Designing a nanobody against UPF0235 protein D3870_02840

The target is D3870_02840, a UPF0235 family protein from Pseudomonadota.

Target sequence: MESPRLPNEAWCTPLPNGIRLAVQITPNAKKSEVIGVLGEALKIKLQAQPIEGRANEALVRYLAALFGVPKGAVTITQGLANRRKTVEITAHGVTMDGARQVLMPSGRE

The binder is a nanobody of 115 residues, numbered sequentially along the chain.

Starting sequence: EVQLVESGGGLVQTGDSLRLSCAASGSTFSVNQLAWFRQAPGKQRELVARVVDEVFTEYADFAKVRFTISRDTAKQTVYLQMSSLRPEDTAVYYCAVLNIVFGYWGQGTQVTVSS

Computed backbone of the complex, before any changes:
């Protein structure tokens, strides 16, 4: 059994070759934007039509851009039809700190 | 290694405009995100604007109307055009280049907006 995670890190789990994100999407936004962590999910607005295939494509494209990886490295593994999704990102050398830096660059430094 | 040099700061009046520049030099590695941050006295450093993969542009709420981030990829330079400046925009402005592995930060340029 894995140790419990703090609530503010439930949104991001390290994997051997990447990370797993819990995301909550809001389509039909004026611009794509990471809002922040709300509850146990990373909240993301997407500039995409609220149609399953379009929203999923936009999410993959946006996350691939944020992480600087090919779109093929970004996979929605759960929640293809839901606003709450699980996404896995394959990237060499990615850490939780590196993921936070590209998703929500900190002003605390 | 990458060096970032900000310029264009200074003392201006409320309502003025300023254009900040940030030139990257050194390594020729691929840059994922280019960003401007600011830190006012007694406050946390905060994101002003960023360009991601030359496709996505994001702004803090306070910047959405008055500030514009842009870049010149050929010169590896990022700009922040600031207009309608207010005293609350007084801060040290930092340029940053970020990816999942590293973050490089400039030393900052002071912007002071008087009443």

The site spans two helical stretches of the target, R61 to F67 and G98 to L103, together with neighboring loops and the segment from K31 to V34. All structures and binding outcomes here are computed, and none has been tested experimentally. Each trial alters the best design so far and is compared with it.

1. If L98T is made in the binder's CDR3, does predicted binding suffer? Yes, severely. Leucine rests against target Q101 and P105, whereas the threonine variant has no reliable pose. A shorter, more polar side chain probably cannot cover that surface. The starting design stays.

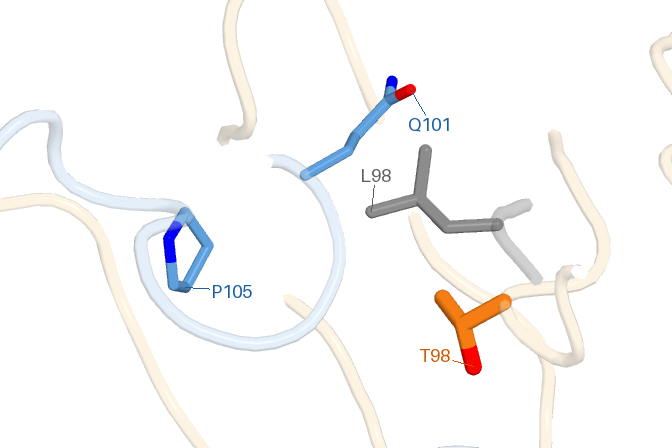
L98T beside target Q101 and P105, with the old side chain gray, the new one orange and target residues blue. Here and below, any dashes link polar atoms that lie close in one sampled model; only those that persist from model to model count as bonds in the text.

2. In which direction does D53W, in CDR2, push predicted binding? Sharply downward. The small aspartate lies against target A65, but with tryptophan the binder cannot be placed with confidence. The large ring may lack room beside the helix, so D53 stays.

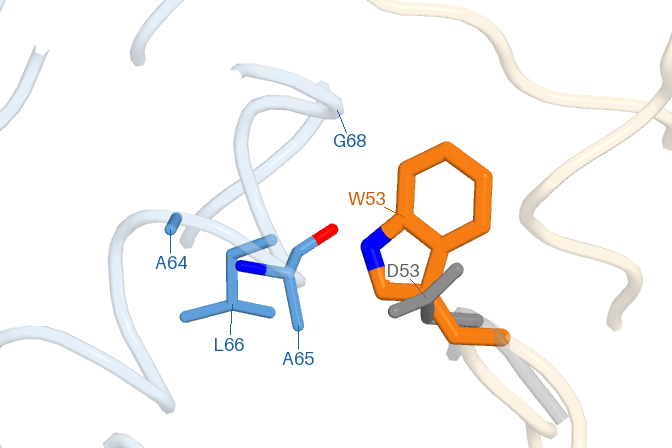
D53W laid onto the earlier pose, near target A64, A65, L66 and G68.

3. True or false: with V52I in CDR2, the binder is predicted to bind less well. False; it is predicted to bind better. Both side chains touch target A65 and L66, so isoleucine's extra carbon presumably fills the same nonpolar patch more fully. This becomes the best design so far, and I52 is carried forward.

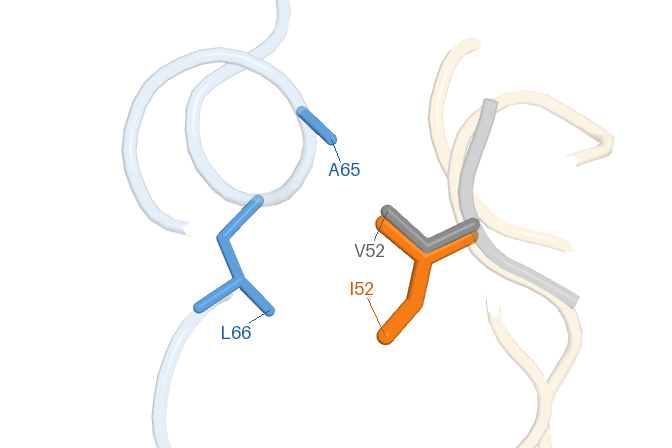
V52I beside target A65 and L66.

4. If we swap in I100S in CDR3, does the modeled hold on the target differ? Yes, it weakens. Serine still touches isoleucine's partners, target F67, V94 and V102, and binder N32 gains contacts with target L66 and G68. A small polar group is probably a poor match for that greasy cluster, and I100 stays.

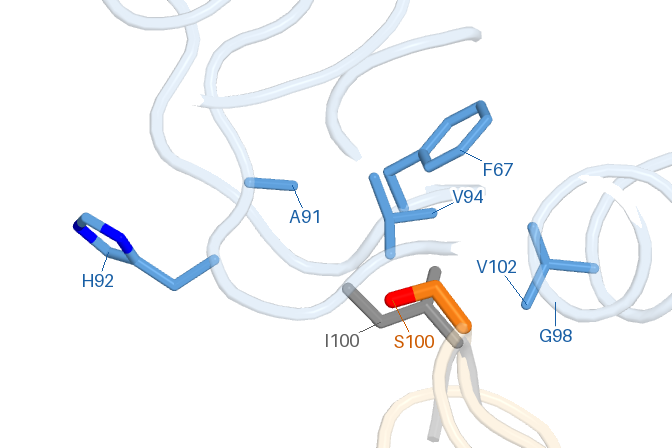
I100S among target F67, A91, H92, V94, G98 and V102.

5. If I100P is made instead, does predicted binding suffer? No, it holds about steady. Proline keeps the same partners, and binder V101 reaches target G93. Binder N99 and F102 lose backbone hydrogen bonds to target Q101, and binder K64 loses its salt bridge to target E33. Taken with serine, this suggests that nonpolar character matters more here than exact shape. The change is not kept.

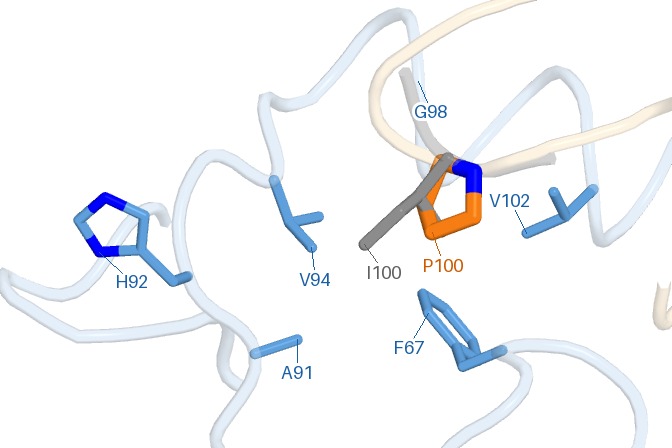
I100P among target F67, A91, H92, V94, G98 and V102.

6. In which direction do Y59D in CDR2 and L98T in CDR3 push predicted binding? Far downward. Y59 only grazes target E33, L98 covers target Q101 and P105, and the variant has no dependable pose. L98T alone did similar damage to the starting design, so this says little about Y59D. Both are dropped.

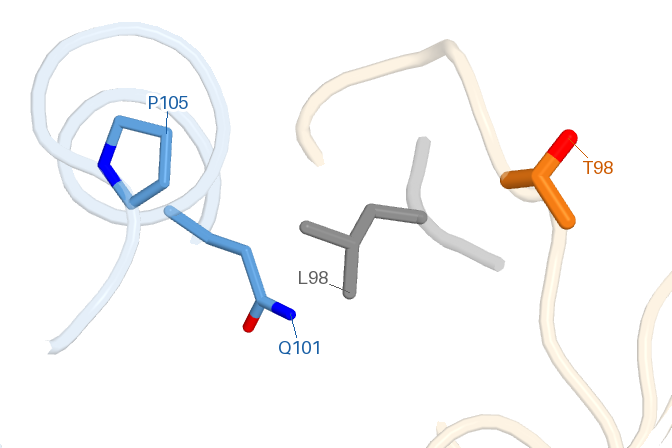
L98T beside target Q101 and P105.

7. True or false: V55E in CDR2 lowers predicted binding. False; it stays about level. Valine has no steady target contact, while glutamate lies against target R61 and forms a salt bridge with it. Binder N32 and F56 also gain contacts. Exposed charge pairs often earn little because water competes for both partners, which may apply here. V55 stays.

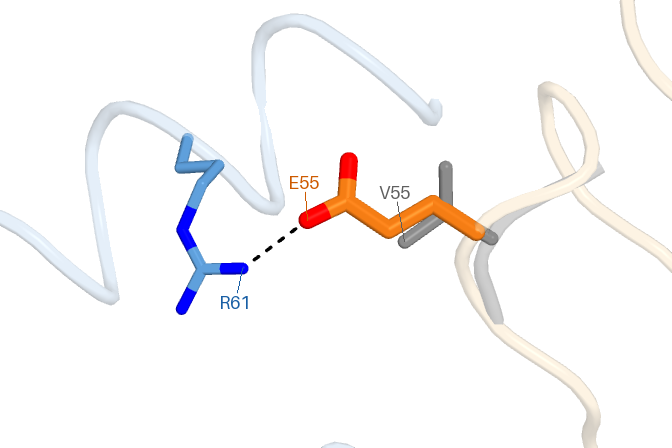
V55E beside target R61.

8. If we swap in I52V and T57N, both in CDR2, does the modeled hold differ? Yes, it is much weaker. I52 sits on target A65 and L66, and T57 hydrogen-bonds to target K31, but the variant finds no convincing pose. Returning to valine undoes an earlier gain; asparagine may add to the loss, though it is not tested alone. Neither is kept.

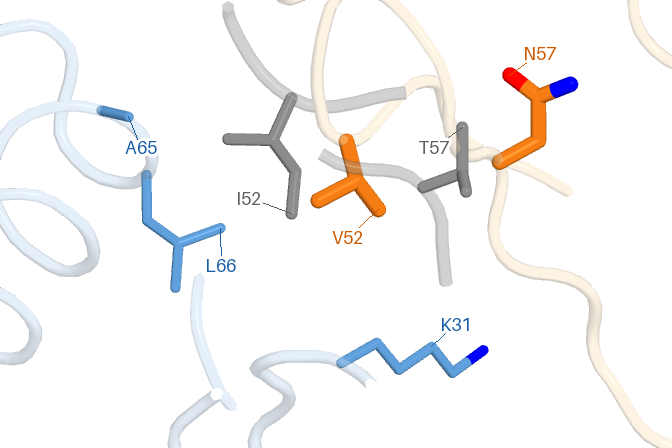
I52V and T57N near target K31, A65 and L66.

9. If I52V is paired with F102V in CDR3, does predicted binding suffer? Yes, greatly. V52 still touches target A65 and L66. Binder F102 donates or accepts a backbone hydrogen bond with target Q101, which its valine replacement merely brushes. That bond also disappears with I100P at no clear cost, so the contacts do not fully explain so large a fall. Both changes are discarded.

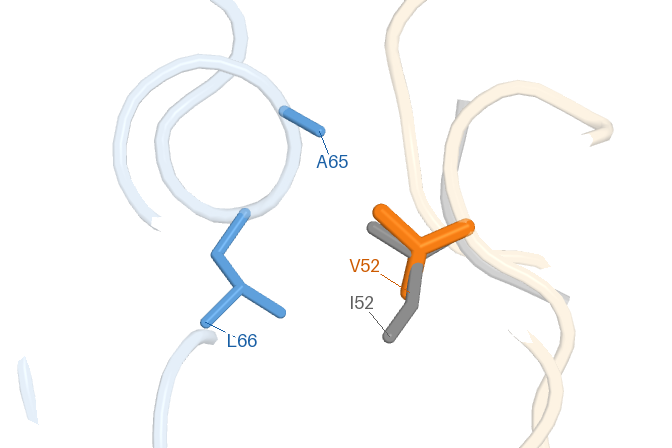
I52V beside target A65 and L66.

10. In which direction do R50L and I52Y, both in CDR2, push predicted binding? Steeply downward, leaving no trustworthy pose. R50 hydrogen-bonds to the backbone of target V102 and L103 and leans on target P105. Leucine's side chain cannot make such bonds, and tyrosine may crowd target A65 and L66, where isoleucine fits. Either could be responsible, and neither is kept.

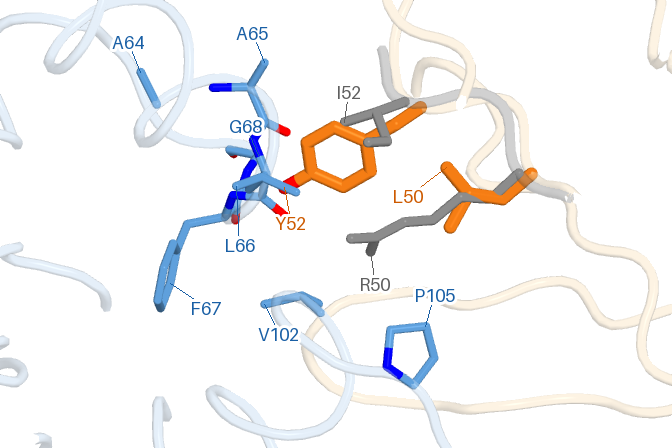
R50L and I52Y laid onto the earlier pose, near target A64 to G68, V102 and P105.

11. True or false: D53K in CDR2 with L98Y in CDR3 lowers predicted binding. True, by a wide margin. D53 touches target A65 and L98 touches target Q101 and P105, while the variant cannot be docked reliably. Both replacements are larger and one reverses a charge, so the cause is unresolved. Both are dropped.

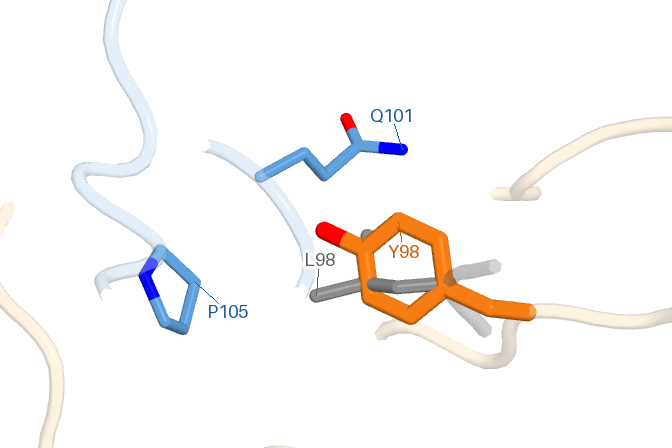
L98Y laid onto the earlier pose, beside target Q101 and P105.

12. If we swap in F56Y in CDR2, does the modeled hold differ? Not really. Tyrosine keeps phenylalanine's contacts with target Y62 and A65 and also reaches target S32. The shared ring seems to do the work, with the hydroxyl adding little. F56 stays.

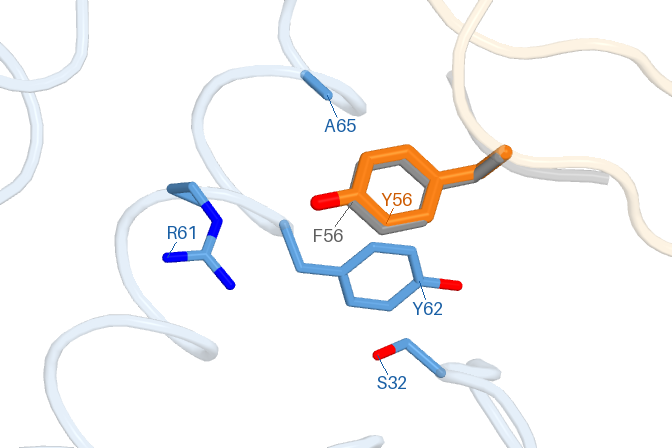
F56Y among target S32, R61, Y62 and A65.

13. If L98V and I100D are made in CDR3, does predicted binding suffer? Yes, heavily, and no credible pose remains. Valine shortens the side chain that covers target Q101 and P105. Aspartate brings a charge to the position facing target F67, V94 and V102. Both are plausible costs, but they cannot be separated, and the pair is discarded.

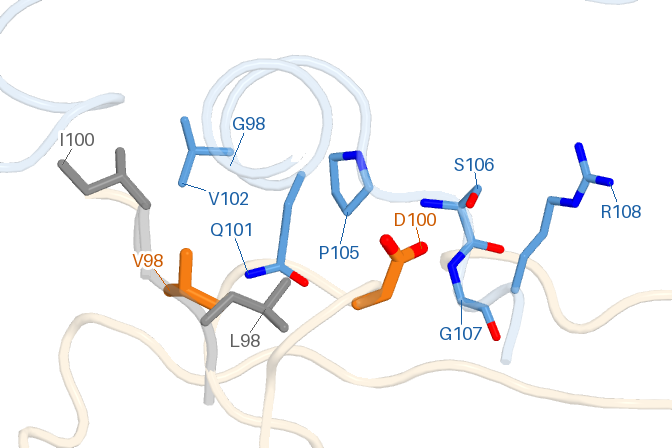
I100D and L98V laid onto the earlier pose, near target G98, Q101, V102 and P105 to R108.

14. In which direction does E58H, in CDR2, push predicted binding? Nowhere much. Like glutamate, histidine touches target E33 and hydrogen-bonds to target Y62, so the negative charge appears dispensable. Binder F56 gains contact with target R61, while binder N32 and K64 lose their bonds to target A65 and E33. E58 stays.

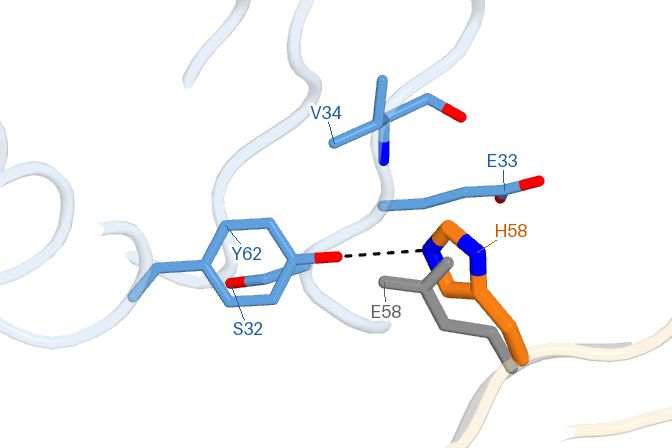
E58H near target S32, E33, V34 and Y62.

15. True or false: N32M in CDR1 with E58R in CDR2 lowers predicted binding. True, and greatly. N32 hydrogen-bonds to the backbone of target A65, and E58 to target Y62, but the variant has no well-defined pose. Arginine might seem a natural partner for nearby target E33, yet either longer side chain may fit poorly. Neither is kept.

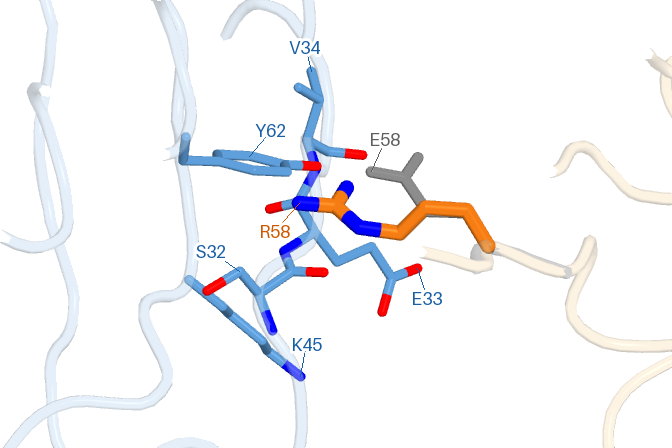
E58R laid onto the earlier pose, near target S32, E33, V34, K45 and Y62.

16. If we swap in N32S, does the modeled hold differ? Not appreciably. Serine gives up asparagine's bond to target A65 and makes no steady contact, suggesting that the bond is optional. Binder F56 gains target R61, while binder K64 and L98 lose target E33 and P105, respectively. N32 stays.

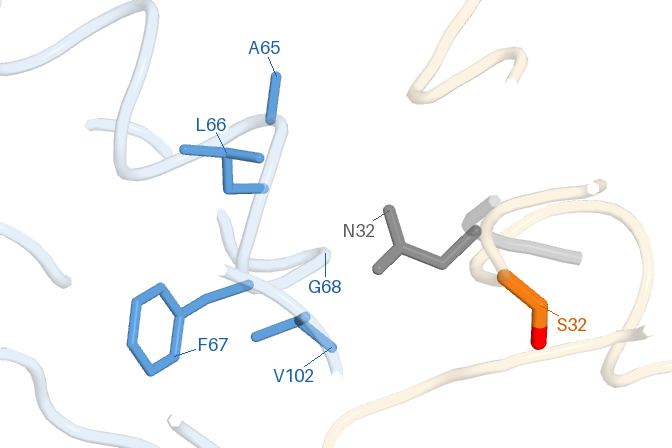
N32S near target A65 to G68 and V102.

17. If F56Q is made in CDR2, does predicted binding suffer? Yes, badly. Phenylalanine rests on target Y62 and A65, whereas glutamine only skims target S32 and Y62. The binder shifts, gaining contacts with target M104 and S106 but losing others with target A65, V102 and P105. Since tyrosine is tolerated, an aromatic ring probably helps seat the binder. F56 stays.

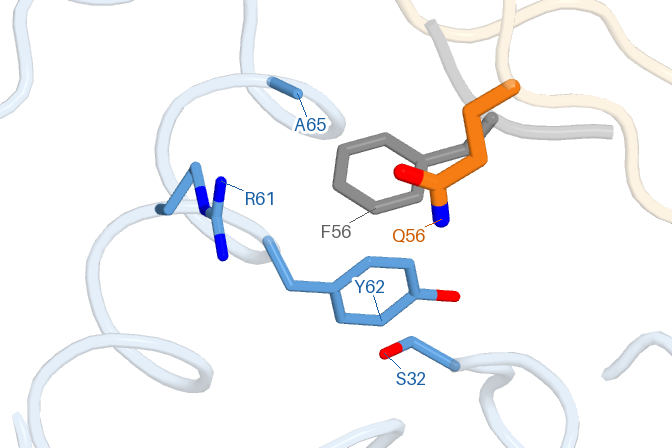
F56Q among target S32, R61, Y62 and A65.

18. In which direction do V31N in CDR1 and G103T in CDR3 push predicted binding? Upward. Binder G103 only grazes target Q101, while threonine hydrogen-bonds to it. N31 lightly touches target G68, where valine had no steady contact. Binder F56 and L98 gain target R61 and V102, respectively, though binder N32, K64 and N99 lose polar bonds. The threonine bond is a plausible contributor, but neither change is tested alone. Both are kept.

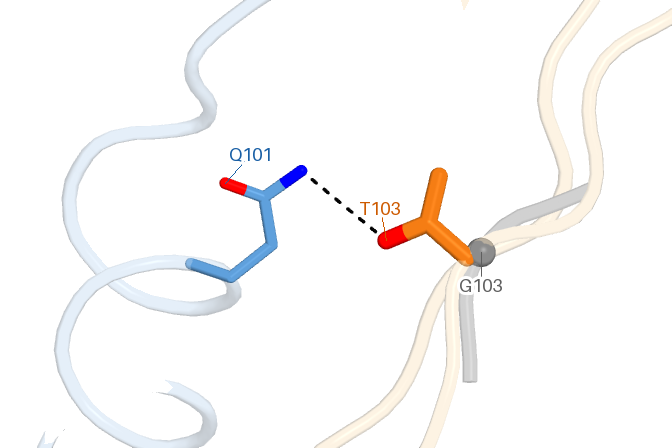
G103T beside target Q101.

The best design overall carries V31N, V52I and G103T. It is predicted to bind far better than the start, with a confidently modeled interface.

Final sequence: EVQLVESGGGLVQTGDSLRLSCAASGSTFSNNQLAWFRQAPGKQRELVARVIDEVFTEYADFAKVRFTISRDTAKQTVYLQMSSLRPEDTAVYYCAVLNIVFTYWGQGTQVTVSS

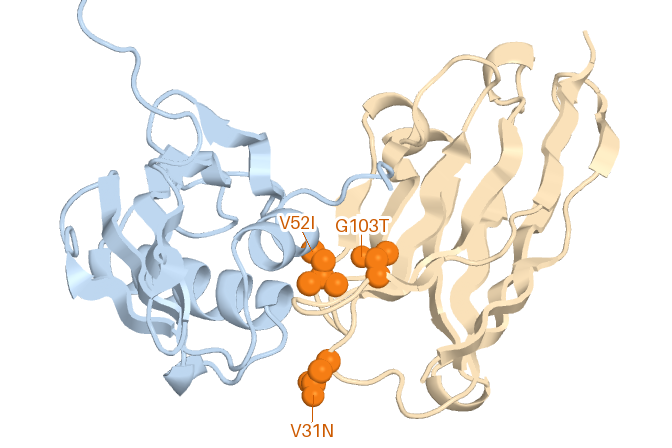
The final complex, with the target pale blue, the binder pale orange and side chains that differ from the start as orange spheres.

For this target, the predictions favor well-fitted nonpolar side chains. The binder does best with isoleucine at 52 against target A65 and L66, an aromatic ring at 56 against target Y62 and A65, and leucine at 98 over target Q101 and P105. Isoleucine or proline at 100 suits target F67, V94 and V102.

Around this core, the favored design has binder Q33 and R50 bonding to the target's backbone, T57 to target K31, and T103, introduced with N31, to target Q101, though none is tested singly. Binder positions 32, 55 and 58 tolerate some polar substitutions without predicted gain. The predictions argue against tryptophan at 53, glutamine at 56, threonine at 98 and serine at 100, and give no reason to value an added salt bridge over good packing.